The target was a bacterial PRC-barrel domain-containing protein.

Target sequence: MIATSEQSVAMYGIVRASKIIGETVVNRQSENVGKIHEVVIDAKNNRVAYVVLSFGGFLGMGSKLFAMPWDAFAFSVTENKLVLNVDKEKLMVAPGFEESDNWPDFSDTLWGESIYKYYDFTPPWKYDRDPGNMSIKLE

Starting minibinder sequence: SLEEAKQKLIREALAEMPPQNKALIREVIELLFDVGVQVEYSKEVVKALKKIEDPEDQKFALASMVKFLRLQKRKLEAANQ

Computed backbone of the complex, before any changes:
């Protein structure tokens, strides 16, 4: 079984995004919870903004996509697997969207704050409140 | 009947929802039945939504579910034309 929360496996260095996309993701009980569909990059701040998970057969329907923080994943070095630290029930009702639909506006920081809060993480742009690192467009 | 199962699930969910989220959970349940989600699956969805402790997180999940299910319903209606 892959790491618990206190034994979360740190990222073990540099990985290629093409080697993550399409990878099967398991939960802490080793149950399949989907595949990595996409990695969303914040190009201004040189970081991952979201990871998009695809879960097939949602509610007897097609697949559903979930944008979530990269920090919700742990990488098991010993089993070479991505582990999602989110309960299956929480994922079942998580905010999501349809692949064939209009995707969410990933630049919307209010929506992003709600996503990060849902998964119990702090949005990375809160750490950029230094004027020289501001990524939020002033309106 | 399906209508009886739906109304029972609505009544049970409304009893345990914060006031601000009651309209949304009713709409979620109605949509689940409209798109043909199995009754047992609908019960599991409602159970998972009720377990969300923060009412604002619950509202976000409910609103997102409504948007998703409305899309599924529109696709189902389009396929029947």

Every structure and outcome here came from a computer prediction, and none from an assay.

Under F60T, the first step, predicted affinity for the target went down sharply. The binder's Phe60, on helix 4, had rested its ring against Pro95, Trp111, Ser114 and Ile115 of the target. That largely nonpolar patch suits a broad, flat side chain, and threonine was probably too short and too polar to cover it. The variant could not be placed reliably on the target, so the starting sequence remained the working design, the one on which the next replacement was made.

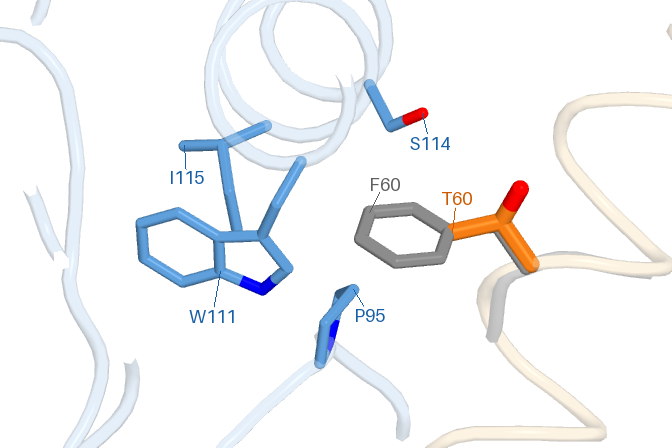
F60T laid onto the earlier design's pose, with the old side chain in gray, the new one in orange, and target residues Pro95, Trp111, Ser114 and Ile115 in blue. Dashes in these pictures mark polar contacts in a single prediction; the text goes by what most predictions agree on, which may be fewer bonds.

Next came D57T, and the verdict was a large predicted gain. Asp57, on the binder's helix 4, had leaned against the target's Lys117 and formed a salt bridge with it. Threonine gave up that pairing and settled against the target's Tyr118. A salt bridge exposed to water is often worth little, and a small, uncharged side chain with a methyl group may simply have been a better neighbor for the aromatic ring. D57T entered the working design.

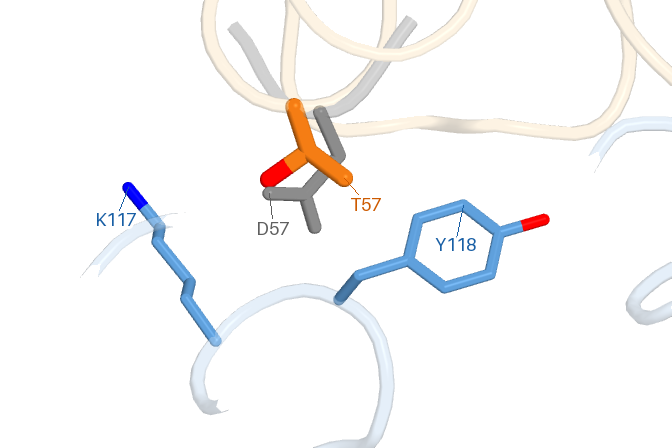
D57T, shown with target residues Lys117 and Tyr118.

Once E44F/L49R was introduced, binding was expected to fall far below that of the working design. Both positions lay on the binder's helix 3, where Glu44 had touched the target's Met92 and Leu49 its Val93. The variant had no dependable pose from which to read new contacts. Arginine may have brought an unwelcome charge up to the valine, or phenylalanine may have fitted poorly beside the methionine. Because the replacements came together, neither could be blamed alone, and both were dropped.

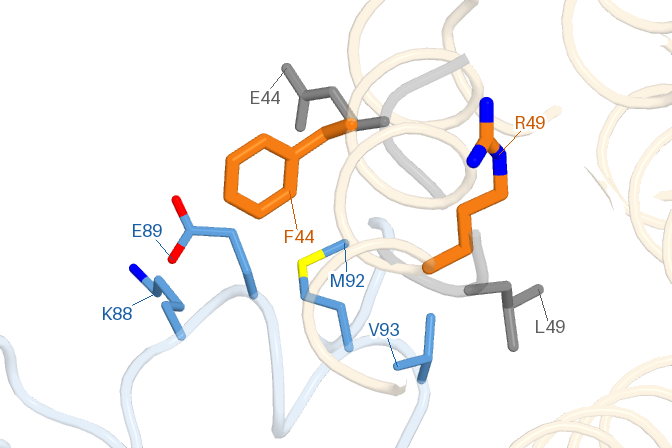
E44F/L49R, shown with target residues Lys88, Glu89, Met92 and Val93.

Under L71S/K75N, computed affinity dropped steeply. On the binder's helix 4, Leu71 had lain against the target's Glu98 and Asp101, while Lys75 had made a salt bridge to Glu98. Serine offered much less surface than leucine, and asparagine lacked both the reach and the charge of lysine. Either loss, or both, could have loosened the hold on this acidic loop, though the modelled complex was too uncertain to show it. The working design stayed as it was.

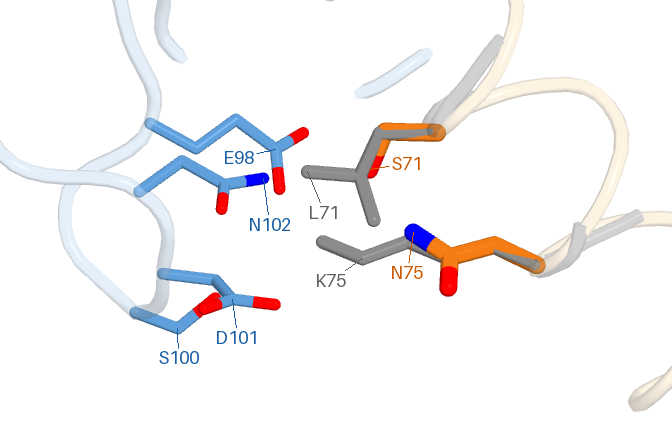
L71S/K75N laid onto the earlier design's pose, with target residues Glu98, Ser100, Asp101 and Asn102.

The next step was Y41I, and the prediction was a heavy loss. Tyr41, on the binder's helix 3, had made no consistent contact with the target, and the isoleucine variant found no convincing position, so the contacts did not explain the result. Perhaps the tyrosine supported the binder's own fold in a way that a smaller, branched side chain could not. Tyr41 was kept.

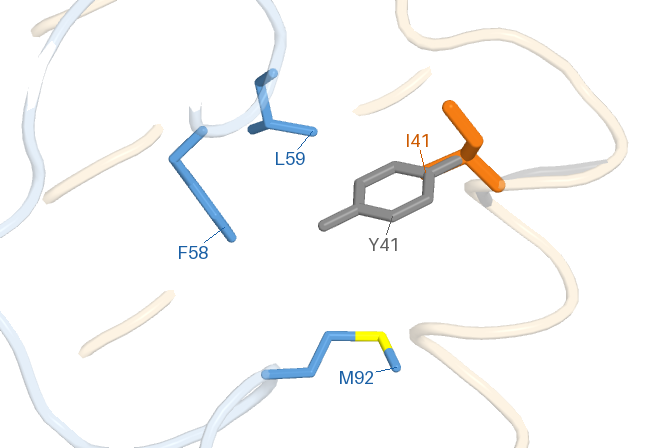
Y41I laid onto the earlier design's pose, with target residues Phe58, Leu59 and Met92.

With Y41P at the same position, binding was again expected to decrease greatly, and again the binder's placement was unresolved. Proline lacks the backbone amide hydrogen that a helix uses for its hydrogen bonds, so it may have disturbed helix 3. But isoleucine had fared badly too, which suggested that losing the tyrosine was itself costly. This replacement was also set aside.

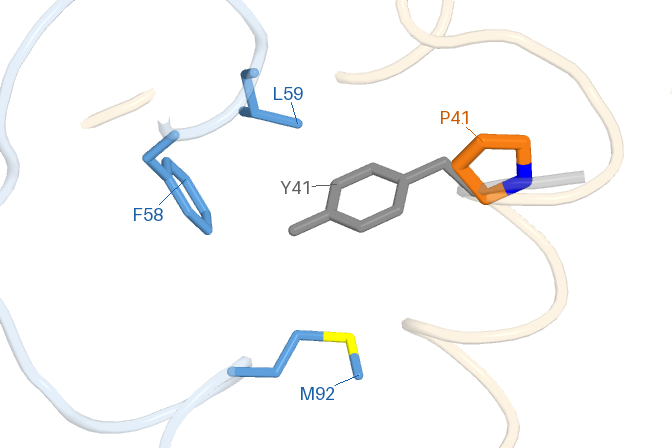
Y41P laid onto the earlier design's pose, with target residues Phe58, Leu59 and Met92.

Under S64T, modelled affinity fell a long way. Ser64, on the binder's helix 4, had nestled against the target's Pro95 and hydrogen-bonded to the backbone of its Gly96. Threonine keeps the hydroxyl and adds only a methyl group, yet no trustworthy complex emerged. So close to the target's main chain, there was probably no room for that extra group. Serine stayed.

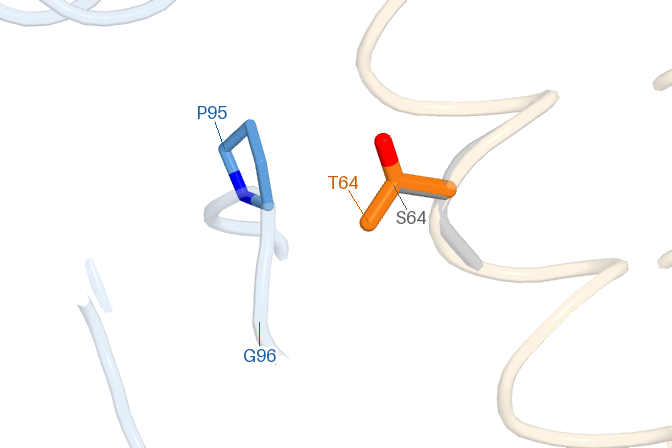
S64T laid onto the earlier design's pose, with target residues Pro95 and Gly96.

Then came L69Y, and the computed verdict was roughly neutral. Leu69, on the binder's helix 4, had had no regular partner on the target, whereas the longer tyrosine reached Leu59 and Met61 in a target loop. Touching more of the target thus brought no clear benefit, possibly because these contacts were peripheral and buried little surface. The working design retained leucine.

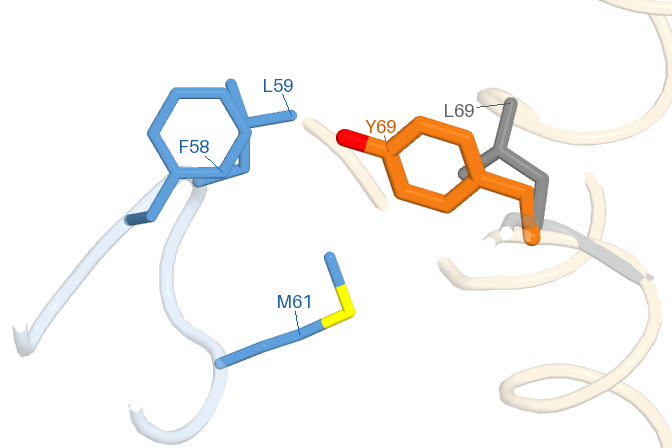
L69Y, shown with target residues Phe58, Leu59 and Met61.

Once L49D was considered, binding was expected to be much weaker than in the working design. The binder's Leu49 had made a simple hydrophobic contact from helix 3 to the target's Val93, and with aspartate there, the prediction could not settle on a bound arrangement. A carboxylate is costly to pull out of water, and valine offers it nothing in return. A dislike of charge at this position would also fit the earlier pair containing L49R. The replacement was discarded.

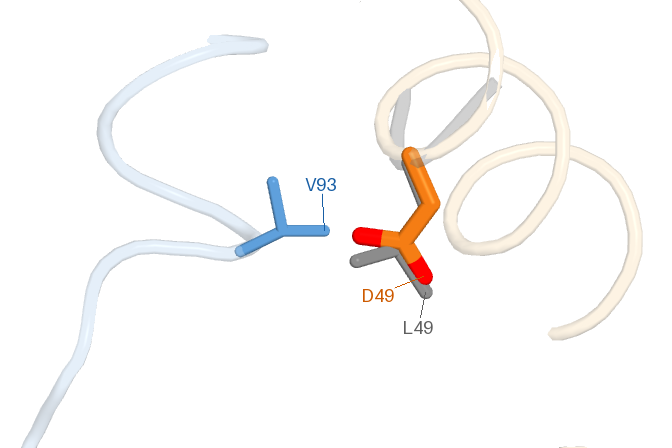
L49D laid onto the earlier design's pose, with target residue Val93.

Under A48R, predicted affinity went far down. Ala48, on the binder's helix 3, had sat against the target's Glu89 and Val93, and arginine touched the same residues. You might have expected a positive charge to help near a glutamate, but the arginine formed no salt bridge, and the binder's Lys51 lost both its packing and its salt bridge with Glu89. The long side chain seemed to have crowded out a useful pairing, and alanine was kept.

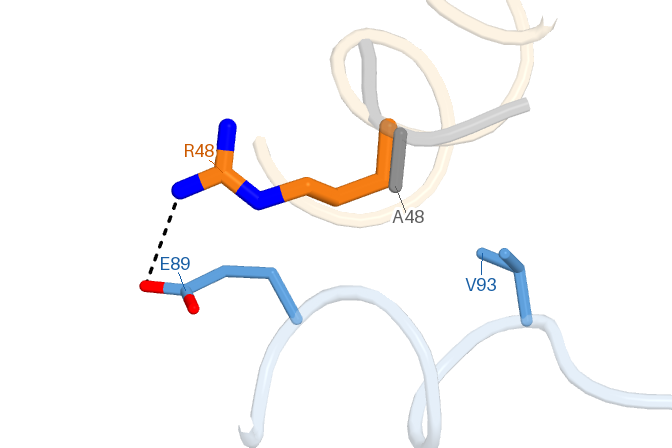
A48R, shown with target residues Glu89 and Val93.

F68Y followed, and the verdict was little change in predicted binding. From the binder's helix 4, Phe68 had contacted the target's Phe58, Lys64, Phe97 and Glu98. Tyrosine preserved all of these except the contact with Phe97. The aromatic ring appeared to do the work, with the added hydroxyl tolerated but of no evident use, so the working design did not change.

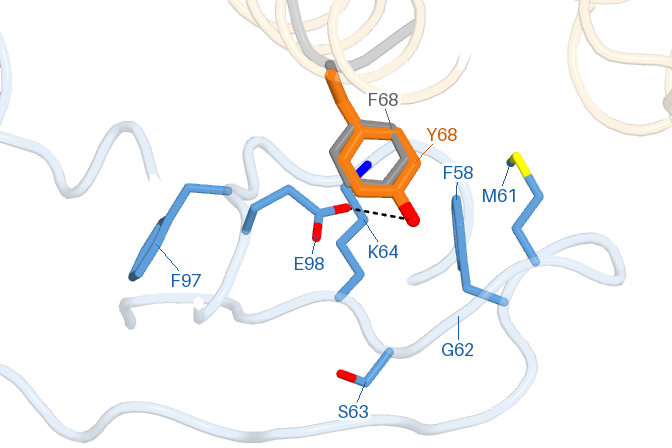
F68Y, shown with target residues including Phe58, Lys64, Phe97 and Glu98.

With I52W in place, binding was expected to weaken severely. Ile52, in the loop between the binder's helices 3 and 4, had only grazed the target's Val93 and Tyr118. Tryptophan pressed against the target's Lys90 and Tyr118, so the contacts alone gave no reason for the loss. Its bulk may have strained the loop or shifted the neighboring helices. It was not carried forward.

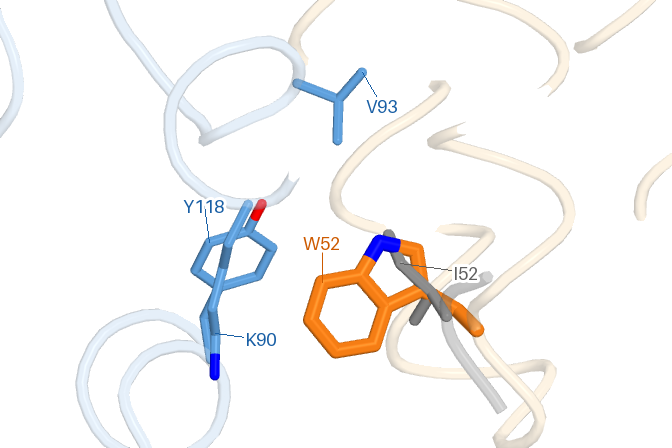
I52W, shown with target residues Lys90, Val93 and Tyr118.

Under F68W, computed affinity for the target went up. Like phenylalanine at this helix 4 position, tryptophan lay against the target's Phe58, Lys64 and Phe97, but it traded the contact with Glu98 for one with Met61. The larger ring system probably covered this aromatic and methionine-lined surface more fully than either phenylalanine or tyrosine had. F68W joined D57T in the working design.

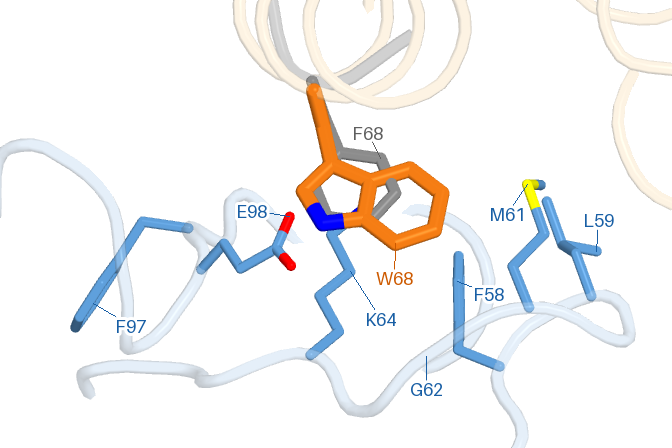
F68W, shown with target residues including Phe58, Met61, Lys64, Phe97 and Glu98.

The next step was L49F/L71I, and the verdict was a predicted gain. Each new side chain kept its predecessor's partners: the binder's Phe49, on helix 3, met the target's Val93, and its Ile71, on helix 4, met the target's Glu98 and Asp101. Elsewhere, the binder's Trp68 picked up a contact with Glu98, while its Met65 lost touch with Val93. Both replacements changed shape while staying hydrophobic, which may have let the helices seat a little differently. Neither was tried alone, so the credit went to the pair, and both entered the working design.

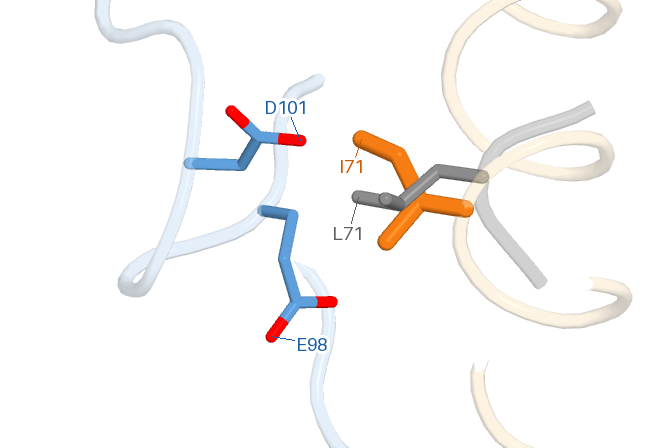
L71I, shown with target residues Glu98 and Asp101.

Once S64W was made, binding was expected to drop far below that of the working design. Tryptophan removed the hydroxyl that had linked the binder's helix 4 to the backbone of the target's Gly96, and it put a very large ring where serine had fitted against the target's Pro95. No credible bound structure resulted. Taken with S64T, this pointed to a tight spot with no space for anything bigger, and Ser64 remained.

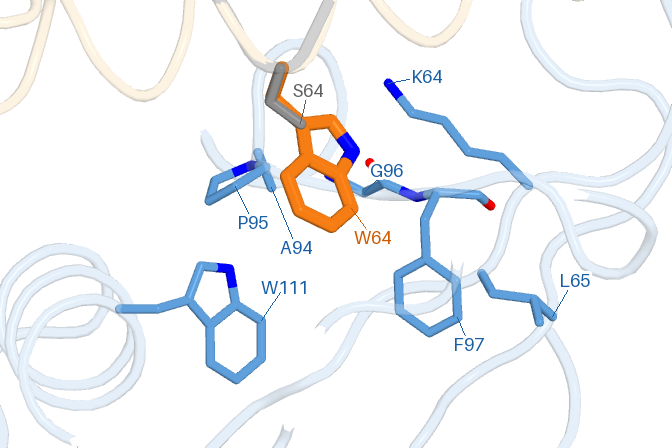
S64W laid onto the earlier design's pose, with target residues including Pro95, Gly96, Phe97 and Trp111.

Under F60W, modelled affinity went down. Tryptophan on the binder's helix 4 still reached the target's Pro95, Ser114 and Ile115, but it lost the contact that phenylalanine had made with the target's Trp111. The binder's Lys75 gained some packing against the target's Glu98, evidently too little to compensate. Since threonine had caused a larger loss, this patch seemed to want an aromatic ring, with phenylalanine the better fit. Phe60 was kept.

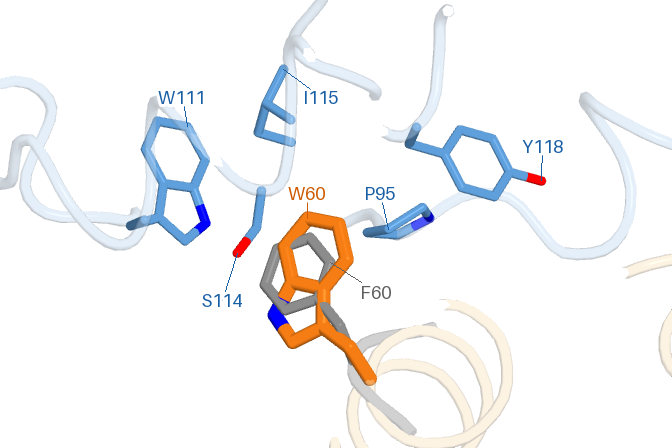
F60W, shown with target residues Pro95, Trp111, Ser114, Ile115 and Tyr118.

The best design overall therefore carried L49F/D57T/F68W/L71I. It was predicted to bind far better than the starting sequence, and its interface was modelled with confidence.

Final sequence: SLEEAKQKLIREALAEMPPQNKALIREVIELLFDVGVQVEYSKEVVKAFKKIEDPETQKFALASMVKWLRIQKRKLEAANQ

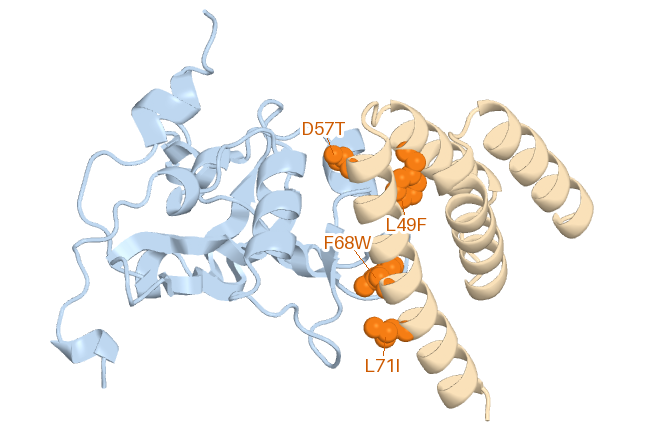
The whole final complex, with the target in pale blue, the binder in pale orange, and the side chains changed by L49F/D57T/F68W/L71I as orange spheres.

So what did this target want from a binder? Along the binder's helix 4, the predictions favored side chains matched in size to each patch: phenylalanine at 60 against the target's Pro95, Trp111, Ser114 and Ile115, a small serine at 64 bonding to the backbone of its Gly96, and tryptophan at 68 spanning its Phe58, Met61 and Phe97. At 57 they preferred threonine beside the target's Tyr118 to a salt-bridging aspartate. Facing the target's acidic loop around Glu98, they favored a hydrophobic residue at 71 with lysine at 75, although those positions were only ever changed in paired replacements.

On the binder's helix 3, the predictions favored alanine at 48, which left Lys51 paired with the target's Glu89, and a hydrophobic side chain at 49 against its Val93. They also favored keeping the binder's Tyr41 and its loop residue Ile52, even though neither touched the target much. What they argued against was charge at 49, added bulk at 48, 52 or 64, and either a small polar residue or an oversized ring at 60.